# Changes to a minibinder against a Staphylococcaceae head-tail adaptor protein

The target is a head-tail adaptor protein from Staphylococcaceae, or possibly one domain of it.

Target sequence: MMTMTHLINKMNQVIEFQEKKRINDKGIVKESYETVFKAYAHIDTVWAKDYQTAVSSGTQNRVKFTIRFVPVEITNKMHIQFKGQTYEIKEVFPDYTNHEVISIMAEQVGL

Starting binder sequence: NPELERAKKEALEVGGQKRPDARELRDLARRFMALVRDRSVSARDRRTARAWYDQMQRLLAEVARNQ

The predicted pose of the binder on its target:
Amino acid sequence: MMTMTHLINKMNQVIEFQEKKRINDKGIVKESYETVFKAYAHIDTVWAKDYQTAVSSGTQNRVKFTIRFVPVEITNKMHIQFKGQTYEIKEVFPDYTNHEVISIMAEQVGL
Amino acid sequence: NPELERAKKEALEVGGQKRPDARELRDLARRFMALVRDRSVSARDRRTARAWYDQMQRLLAEVARNQ
């Protein structure tokens, strides 16, 4: 309870949610990720206690984004843009019971 | 629906503040409810507006508890 209230108060970073868009332009199919909305988030890196597990499973580049609950469907087909870096959404945990937050596990792509 | 998209964007901005402004939340709630009641708006968009209205009401209750 208190942890969730503190987490909400720390959502000071803006992230962009993106979807893949396909456009048929004169018979040529174009695909790109386009921003569909922005949200304020708390950002937490996956560290430390489970570092050996994270390295062996390839999860060392994972980040948890936590946003205030919004009635928007967020799926693992989406990307997140944050500070010039692209993250693939791996898991989404919405609080449908209390409608407080949505937690999103994502992994940095590229580099 | 353009007004739904504008209201959603504003609601996301207001909801990210440490202390969301109750006046702005009330204004957004009115705007979402207007969409819920507008029969020219699609059923899908009215359902979305209702969900956002409910979220604005939840935020207003949170702000009232933290005054």

All structures here are predicted, and every binding outcome is inferred from them without measurement.

## Q55Y

The Q55Y design ranks better than the starting binder and becomes the working design. In binder helix 4, Q55 rests against target F69 and hydrogen-bonds to its backbone. Tyrosine gives up that bond and lies against V70 and P71 in the same target loop, while binder R58 gains a hydrogen bond to target H99. A broad ring probably suits this nonpolar stretch better than an amide does.

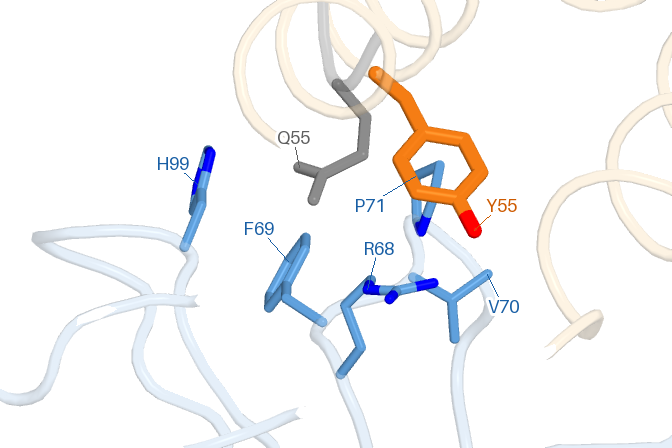
Q55Y, with the old side chain in gray, the new one in orange, and target R68, F69, V70, P71 and H99 in blue. These views use one predicted model apiece and draw its polar contacts as dashes; the description keeps to bonds found in a majority of the models.

## A43P

With A43P the ranking is essentially unchanged, and the change is not kept. Neither alanine nor proline makes a lasting target contact from this position in binder helix 4. Proline often disturbs a helix, but this site appears to tolerate it.

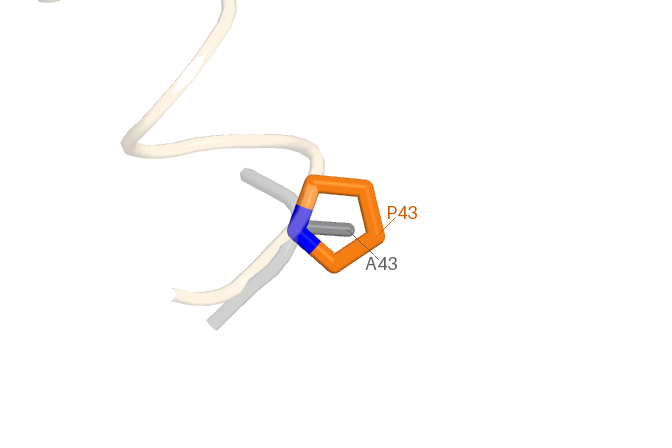
A43P, with no target residue near enough to be drawn.

## G16Y/K18E/R58Q

G16Y/K18E/R58Q gives a poorer predicted binder and is set aside. In binder helix 2, G16 only grazes target K38, A39 and Y40, whereas tyrosine settles against target V14 and K38. Binder K18 contacts target I8 and Y40, but glutamate keeps only Y40. In helix 4, Q58 loses the arginine's hydrogen bond to target H99 and merely brushes F69 and H99. The losses may outweigh the new tyrosine contacts, though the effects cannot be separated.

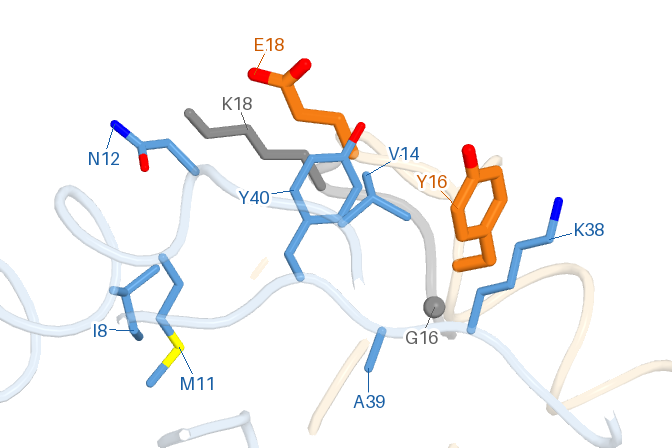
K18E and G16Y beside target I8, M11, N12, V14, K38, A39 and Y40.

## L12F/L59E/R65N

The L12F/L59E/R65N design ranks far worse than the working design. Beforehand, L12 in binder helix 1 sits against target F37 and V72; in helix 4, L59 lightly touches target R68 and R65 has no regular partner. The altered binder cannot be placed reliably on the target, so its contacts are unknown. A poor fit of phenylalanine in the leucine's site is one possible cause.

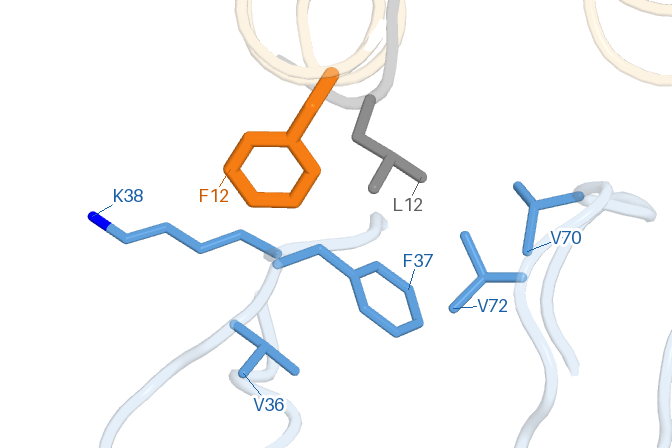
L12F with target V36, F37, K38, V70 and V72.

## G15R

On its own, G15R is predicted to destabilize the complex greatly, so glycine stays. G15, in binder helix 2, forms a backbone hydrogen bond to target R68. With arginine, no dependable binding arrangement emerges. A long, positively charged side chain may be hard to accommodate where the backbone comes so close to a target arginine.

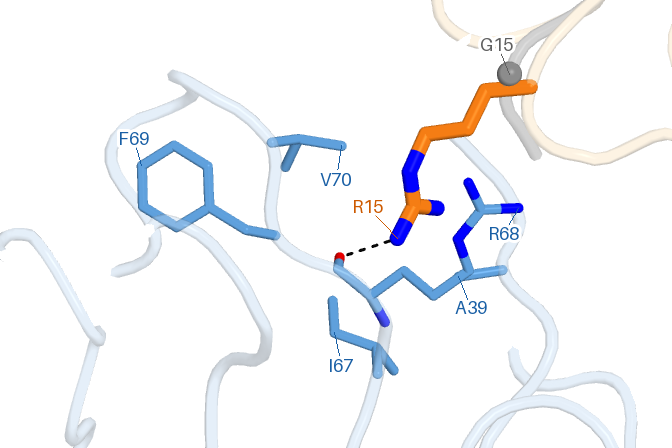
G15R near target A39, I67, R68, F69 and V70.

## V14P/W52F

V14P/W52F yields a better predicted binder, and both changes join Q55Y in the working design. In binder helix 2, V14 has no persistent target contact, but proline nestles against target K38 and Y40. In helix 4, replacing W52 with phenylalanine keeps the contact with target P71 and drops the one with V72.

The effects spread beyond these sites. Binder Q17 now meets target A39 and hydrogen-bonds to the backbone of K38 and Y40, while binder R58 loses its hydrogen bond to target H99. Proline's restricted backbone may help align helix 2 with this target strand, although neither change is tested alone.

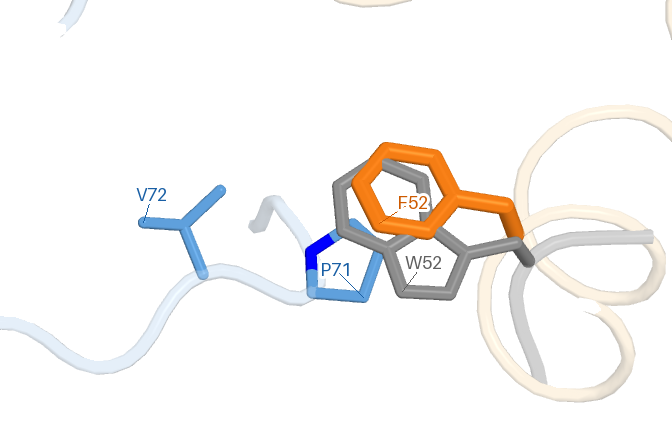
W52F next to target P71 and V72.

## P14F/F52D

Changing the same positions again, P14F/F52D ranks far worse and is discarded. In the working design, P14 lies against target K38 and Y40, and F52 against target P71. The variant's position on the target is too uncertain to assign contacts. Phenylalanine removes proline's backbone constraint, and aspartate puts a charge where a ring meets a nonpolar surface; either could be costly.

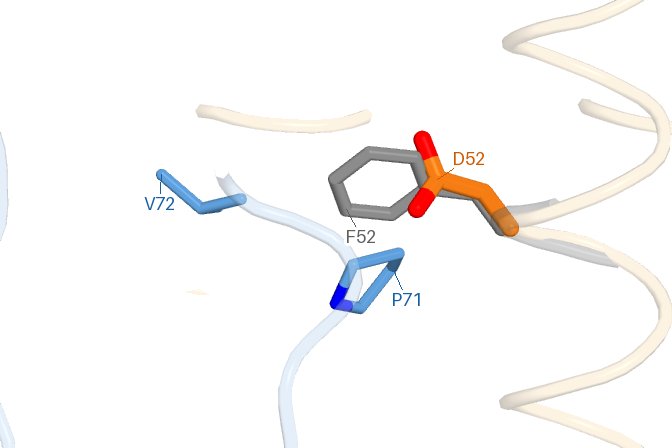
F52D with target P71 and V72, the variant superimposed on the earlier design's pose.

## G16N/R19N

G16N/R19N is predicted to stabilize the complex, and both asparagines are carried forward. G16 in binder helix 2 has no steady partner, and N16 only skims target R68. Position 19, in the following binder loop, holds no target contact with either side chain. These contacts do not explain the gain, which might come from local backbone preferences or the removal of a positive charge.

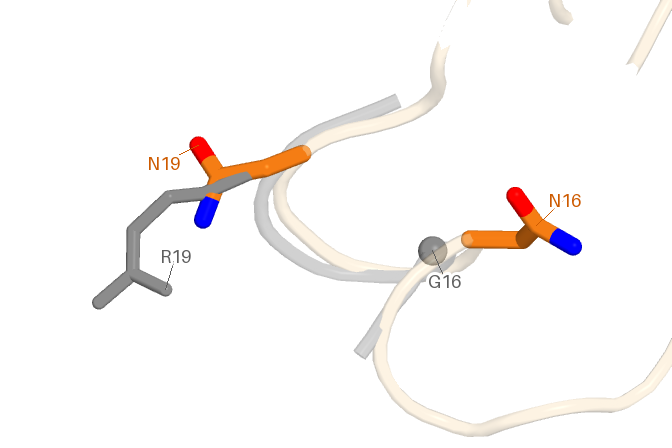
G16N and R19N, with no target residue within drawing range.

## P2R/E13S

P2R/E13S ranks about level with the working design and is not adopted. Position 2 in binder helix 1 and position 13 in the next loop lack sustained target contacts before and after. Binder P14 loses its contact with target K38 at no evident cost, which suggests that this particular contact is dispensable.

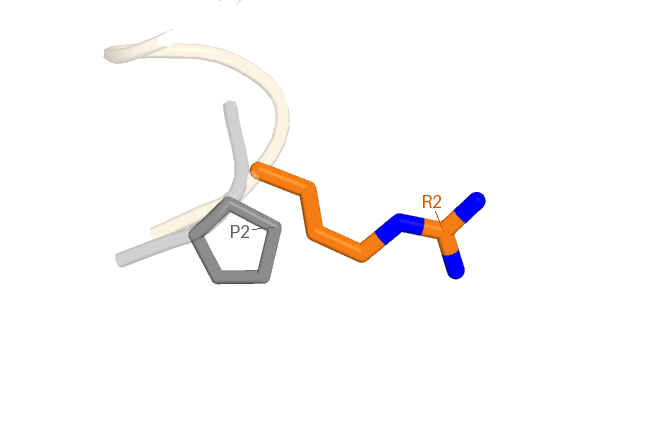
P2R, with no target residue close enough to show.

## P14F/R58N

A far poorer predicted binder results from P14F/R58N, and neither change is retained. Binder F14 fails to keep proline's contacts with target K38 and Y40, and N58 scarcely reaches target H99, against which the arginine rests. Although binder N16 gains a contact with target K38, binder Q17 loses its hold on target A39 and its hydrogen bonds to the K38 and Y40 backbone. Those Q17 interactions arrive with P14 and leave with it, supporting the idea that proline positions this segment. R58N may add to the penalty.

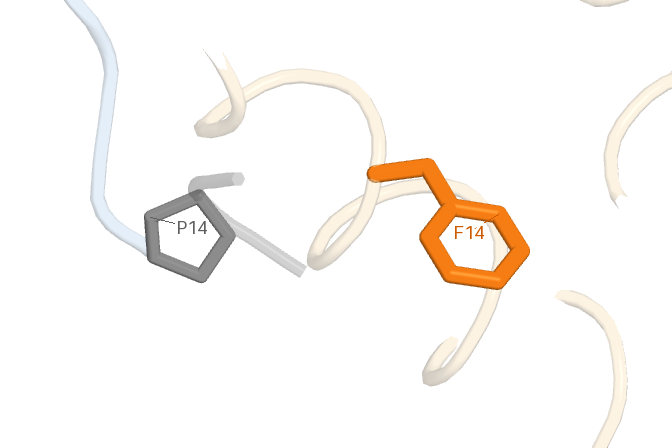
P14F, with the old binder overlaid on the new pose and no target residue near enough to draw.

## K18I/R58E

K18I/R58E is predicted to destabilize the complex severely. In the working design, K18 lies along target Y40 and hydrogen-bonds to the backbone of target I8 and M11. Isoleucine touches I8 and Y40, but its side chain cannot donate hydrogen bonds. Binder E58 stays against target H99 and even gains a hydrogen bond to it. The lost lysine bonds are a plausible cause, though the charge reversal at position 58 could also contribute.

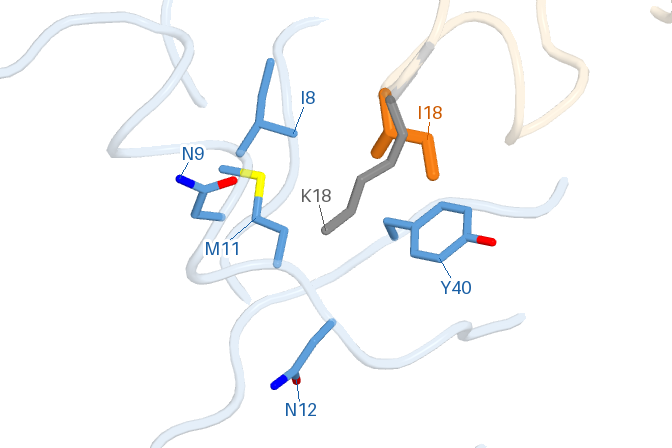
K18I among target I8, N9, M11, N12 and Y40.

## Y55F/N66Y

The helix 4 pair Y55F/N66Y ranks worse, leaving the working design as it is. Binder F55 keeps tyrosine's contacts with target V70 and P71 and adds R68. Binder N66 barely reaches target T5, whereas Y66 leans on it and forms a hydrogen bond. Elsewhere, however, binder K18 loses its bond to the backbone of target I8. Gains along helix 4 may come at the expense of the fit of helix 2.

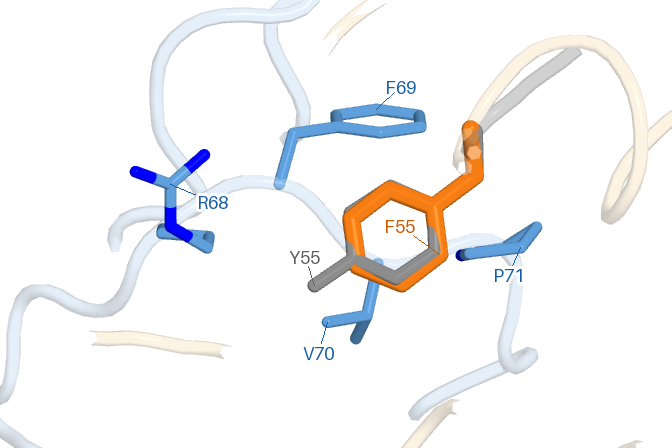
Y55F beside target R68, F69, V70 and P71.

## L12M/K18S

With L12M/K18S the design ranks far worse and is dropped. Binder L12 now sits against target V70 and V72, while K18 contacts target Y40 and bonds to the I8 and M11 backbone. The variant has no trustworthy docked arrangement for comparison. Serine is probably too short to replace lysine's interactions, and flexible methionine may fill the leucine's site less well.

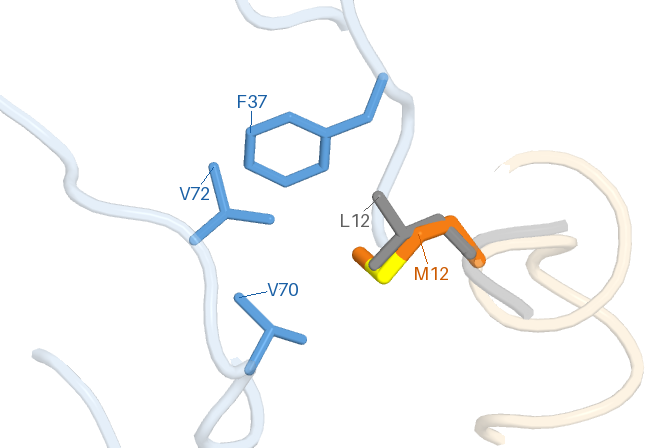
L12M with target F37, V70 and V72.

## L12I/P14S/N66E

L12I/P14S/N66E makes a much poorer predicted binder than the working design. The changes involve binder L12's contact with target V70 and V72, P14's with target K38 and Y40, and N66's faint touch on target T5. Where the variant would sit is unresolved. Isoleucine branches closer to the backbone than leucine, and serine lacks proline's rigidity, but no single change can be blamed.

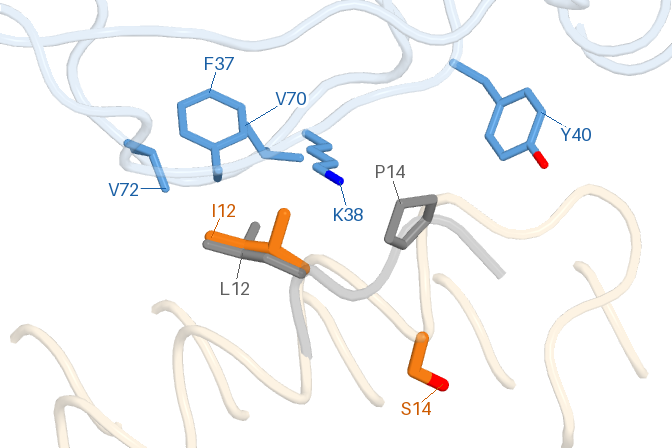
L12I and P14S near target F37, K38, Y40, V70 and V72.

## R23E

R23E leaves the predicted stability of the complex about the same, and arginine is retained. This position in binder helix 3 engages no target residue consistently in either form, which probably explains why even a charge reversal matters little.

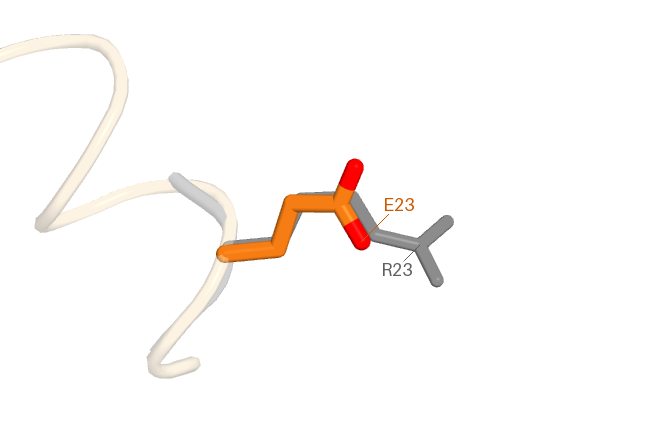
R23E, with no target residue close enough to appear.

## Y55V/L59D

Y55V/L59D ranks far worse and is not carried forward. Binder V55 contacts target F69 and P71, giving up tyrosine's contact with V70. Binder L59 lies against target R68, but aspartate hardly touches it despite the complementary charge.

Nearby, binder R58 leaves target H99 and comes close to the like charge of target R68, and binder Q17 loses a backbone hydrogen bond to R68. New contacts from Q17 to target Y40 and from binder A51 to target P71 do not compensate. The smaller side chains seem to unsettle the whole neighborhood.

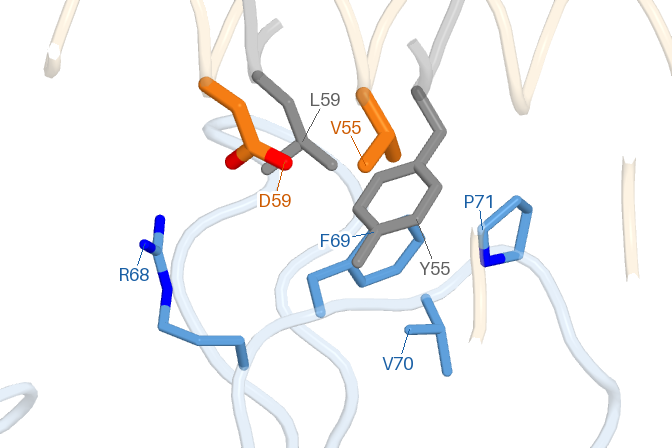
Y55V and L59D alongside target R68, F69, V70 and P71.

## P2R/A7V/G15H

The P2R/A7V/G15H design ranks better and becomes the working design. Binder positions 2 and 7 in helix 1 and position 15 in helix 2 have no stable target contact before or after, so the contacts leave the gain unexplained. By this stage G15 no longer holds the backbone bond to target R68 that it has when G15R is tried. The different surroundings, as well as the different side chain, may be why histidine is tolerated.

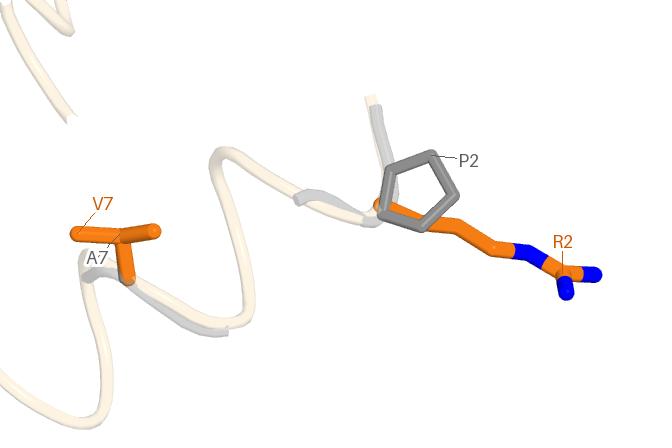
P2R and A7V, with no target residue near enough to include.

## A51H/Y55N

A51H/Y55N is predicted to destabilize the complex strongly, and the working design stands. In binder helix 4, position 51 only grazes target P71, whether as alanine or histidine. Binder Y55 spans target R68, V70 and P71, whereas asparagine reaches only P71. A new contact between binder L12 and target F37 does not rescue the design. Loss of the ring is the likelier cause, in keeping with Y55V/L59D, though both designs carry a second change.

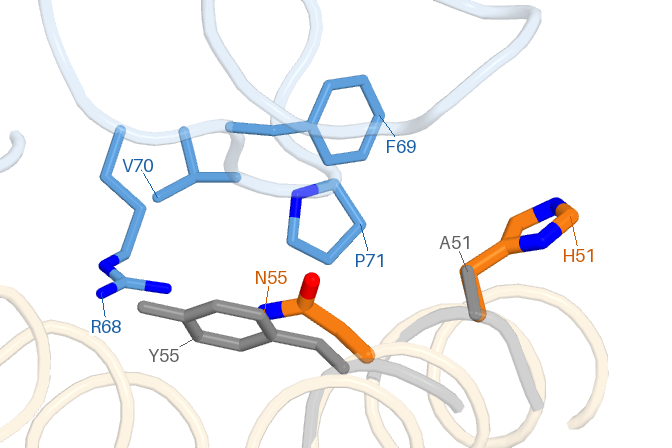
Y55N and A51H with target R68, F69, V70 and P71.

## The resulting design

The best design overall carries P2R/A7V/V14P/G15H/G16N/R19N/W52F/Q55Y. It ranks far better than the starting binder, and its interface is predicted with confidence.

Final binder sequence: NRELERVKKEALEPHNQKNPDARELRDLARRFMALVRDRSVSARDRRTARAFYDYMQRLLAEVARNQ

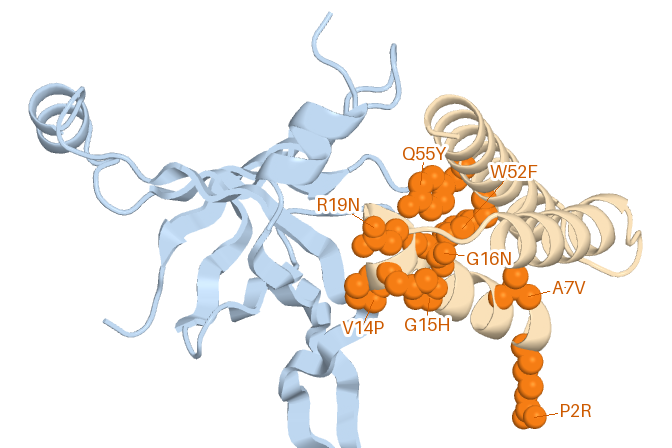
The whole final complex, with the target in pale blue, the binder in pale orange, and side chains that differ from the start as orange spheres.

## What the predictions favor for this target

The predictions favor nonpolar cover for the target segment from R68 to V72. Binder L12 meets V70 and V72, F52 meets P71, and Y55 stretches across R68, V70 and P71. Tyrosine at position 55 is the only improvement isolated by a single change. Target R68 also receives a contact from binder L59 and a salt bridge from E62, which is never varied, while binder R58 rests against target H99.

In binder helix 2, the favored residues help engage the target's backbone. P14 sits against target Y40 and appears to position Q17, which hydrogen-bonds to the backbone of target K38 and Y40 and also contacts A39 and R68. Position 18 seems to need a long hydrogen-bond donor such as lysine, which lies along target I8 and Y40 and reaches the M11 backbone.

The predictions disfavor G15R where that glycine bonds to target R68. Designs also fare worse when they put a small side chain at binder position 55 or aspartate at 52, or replace L12, P14, K18, R58 or L59, although this evidence comes from combined changes. Binder positions 2, 13, 23 and 43, which lack steady target contacts, tolerate the substitutions tried.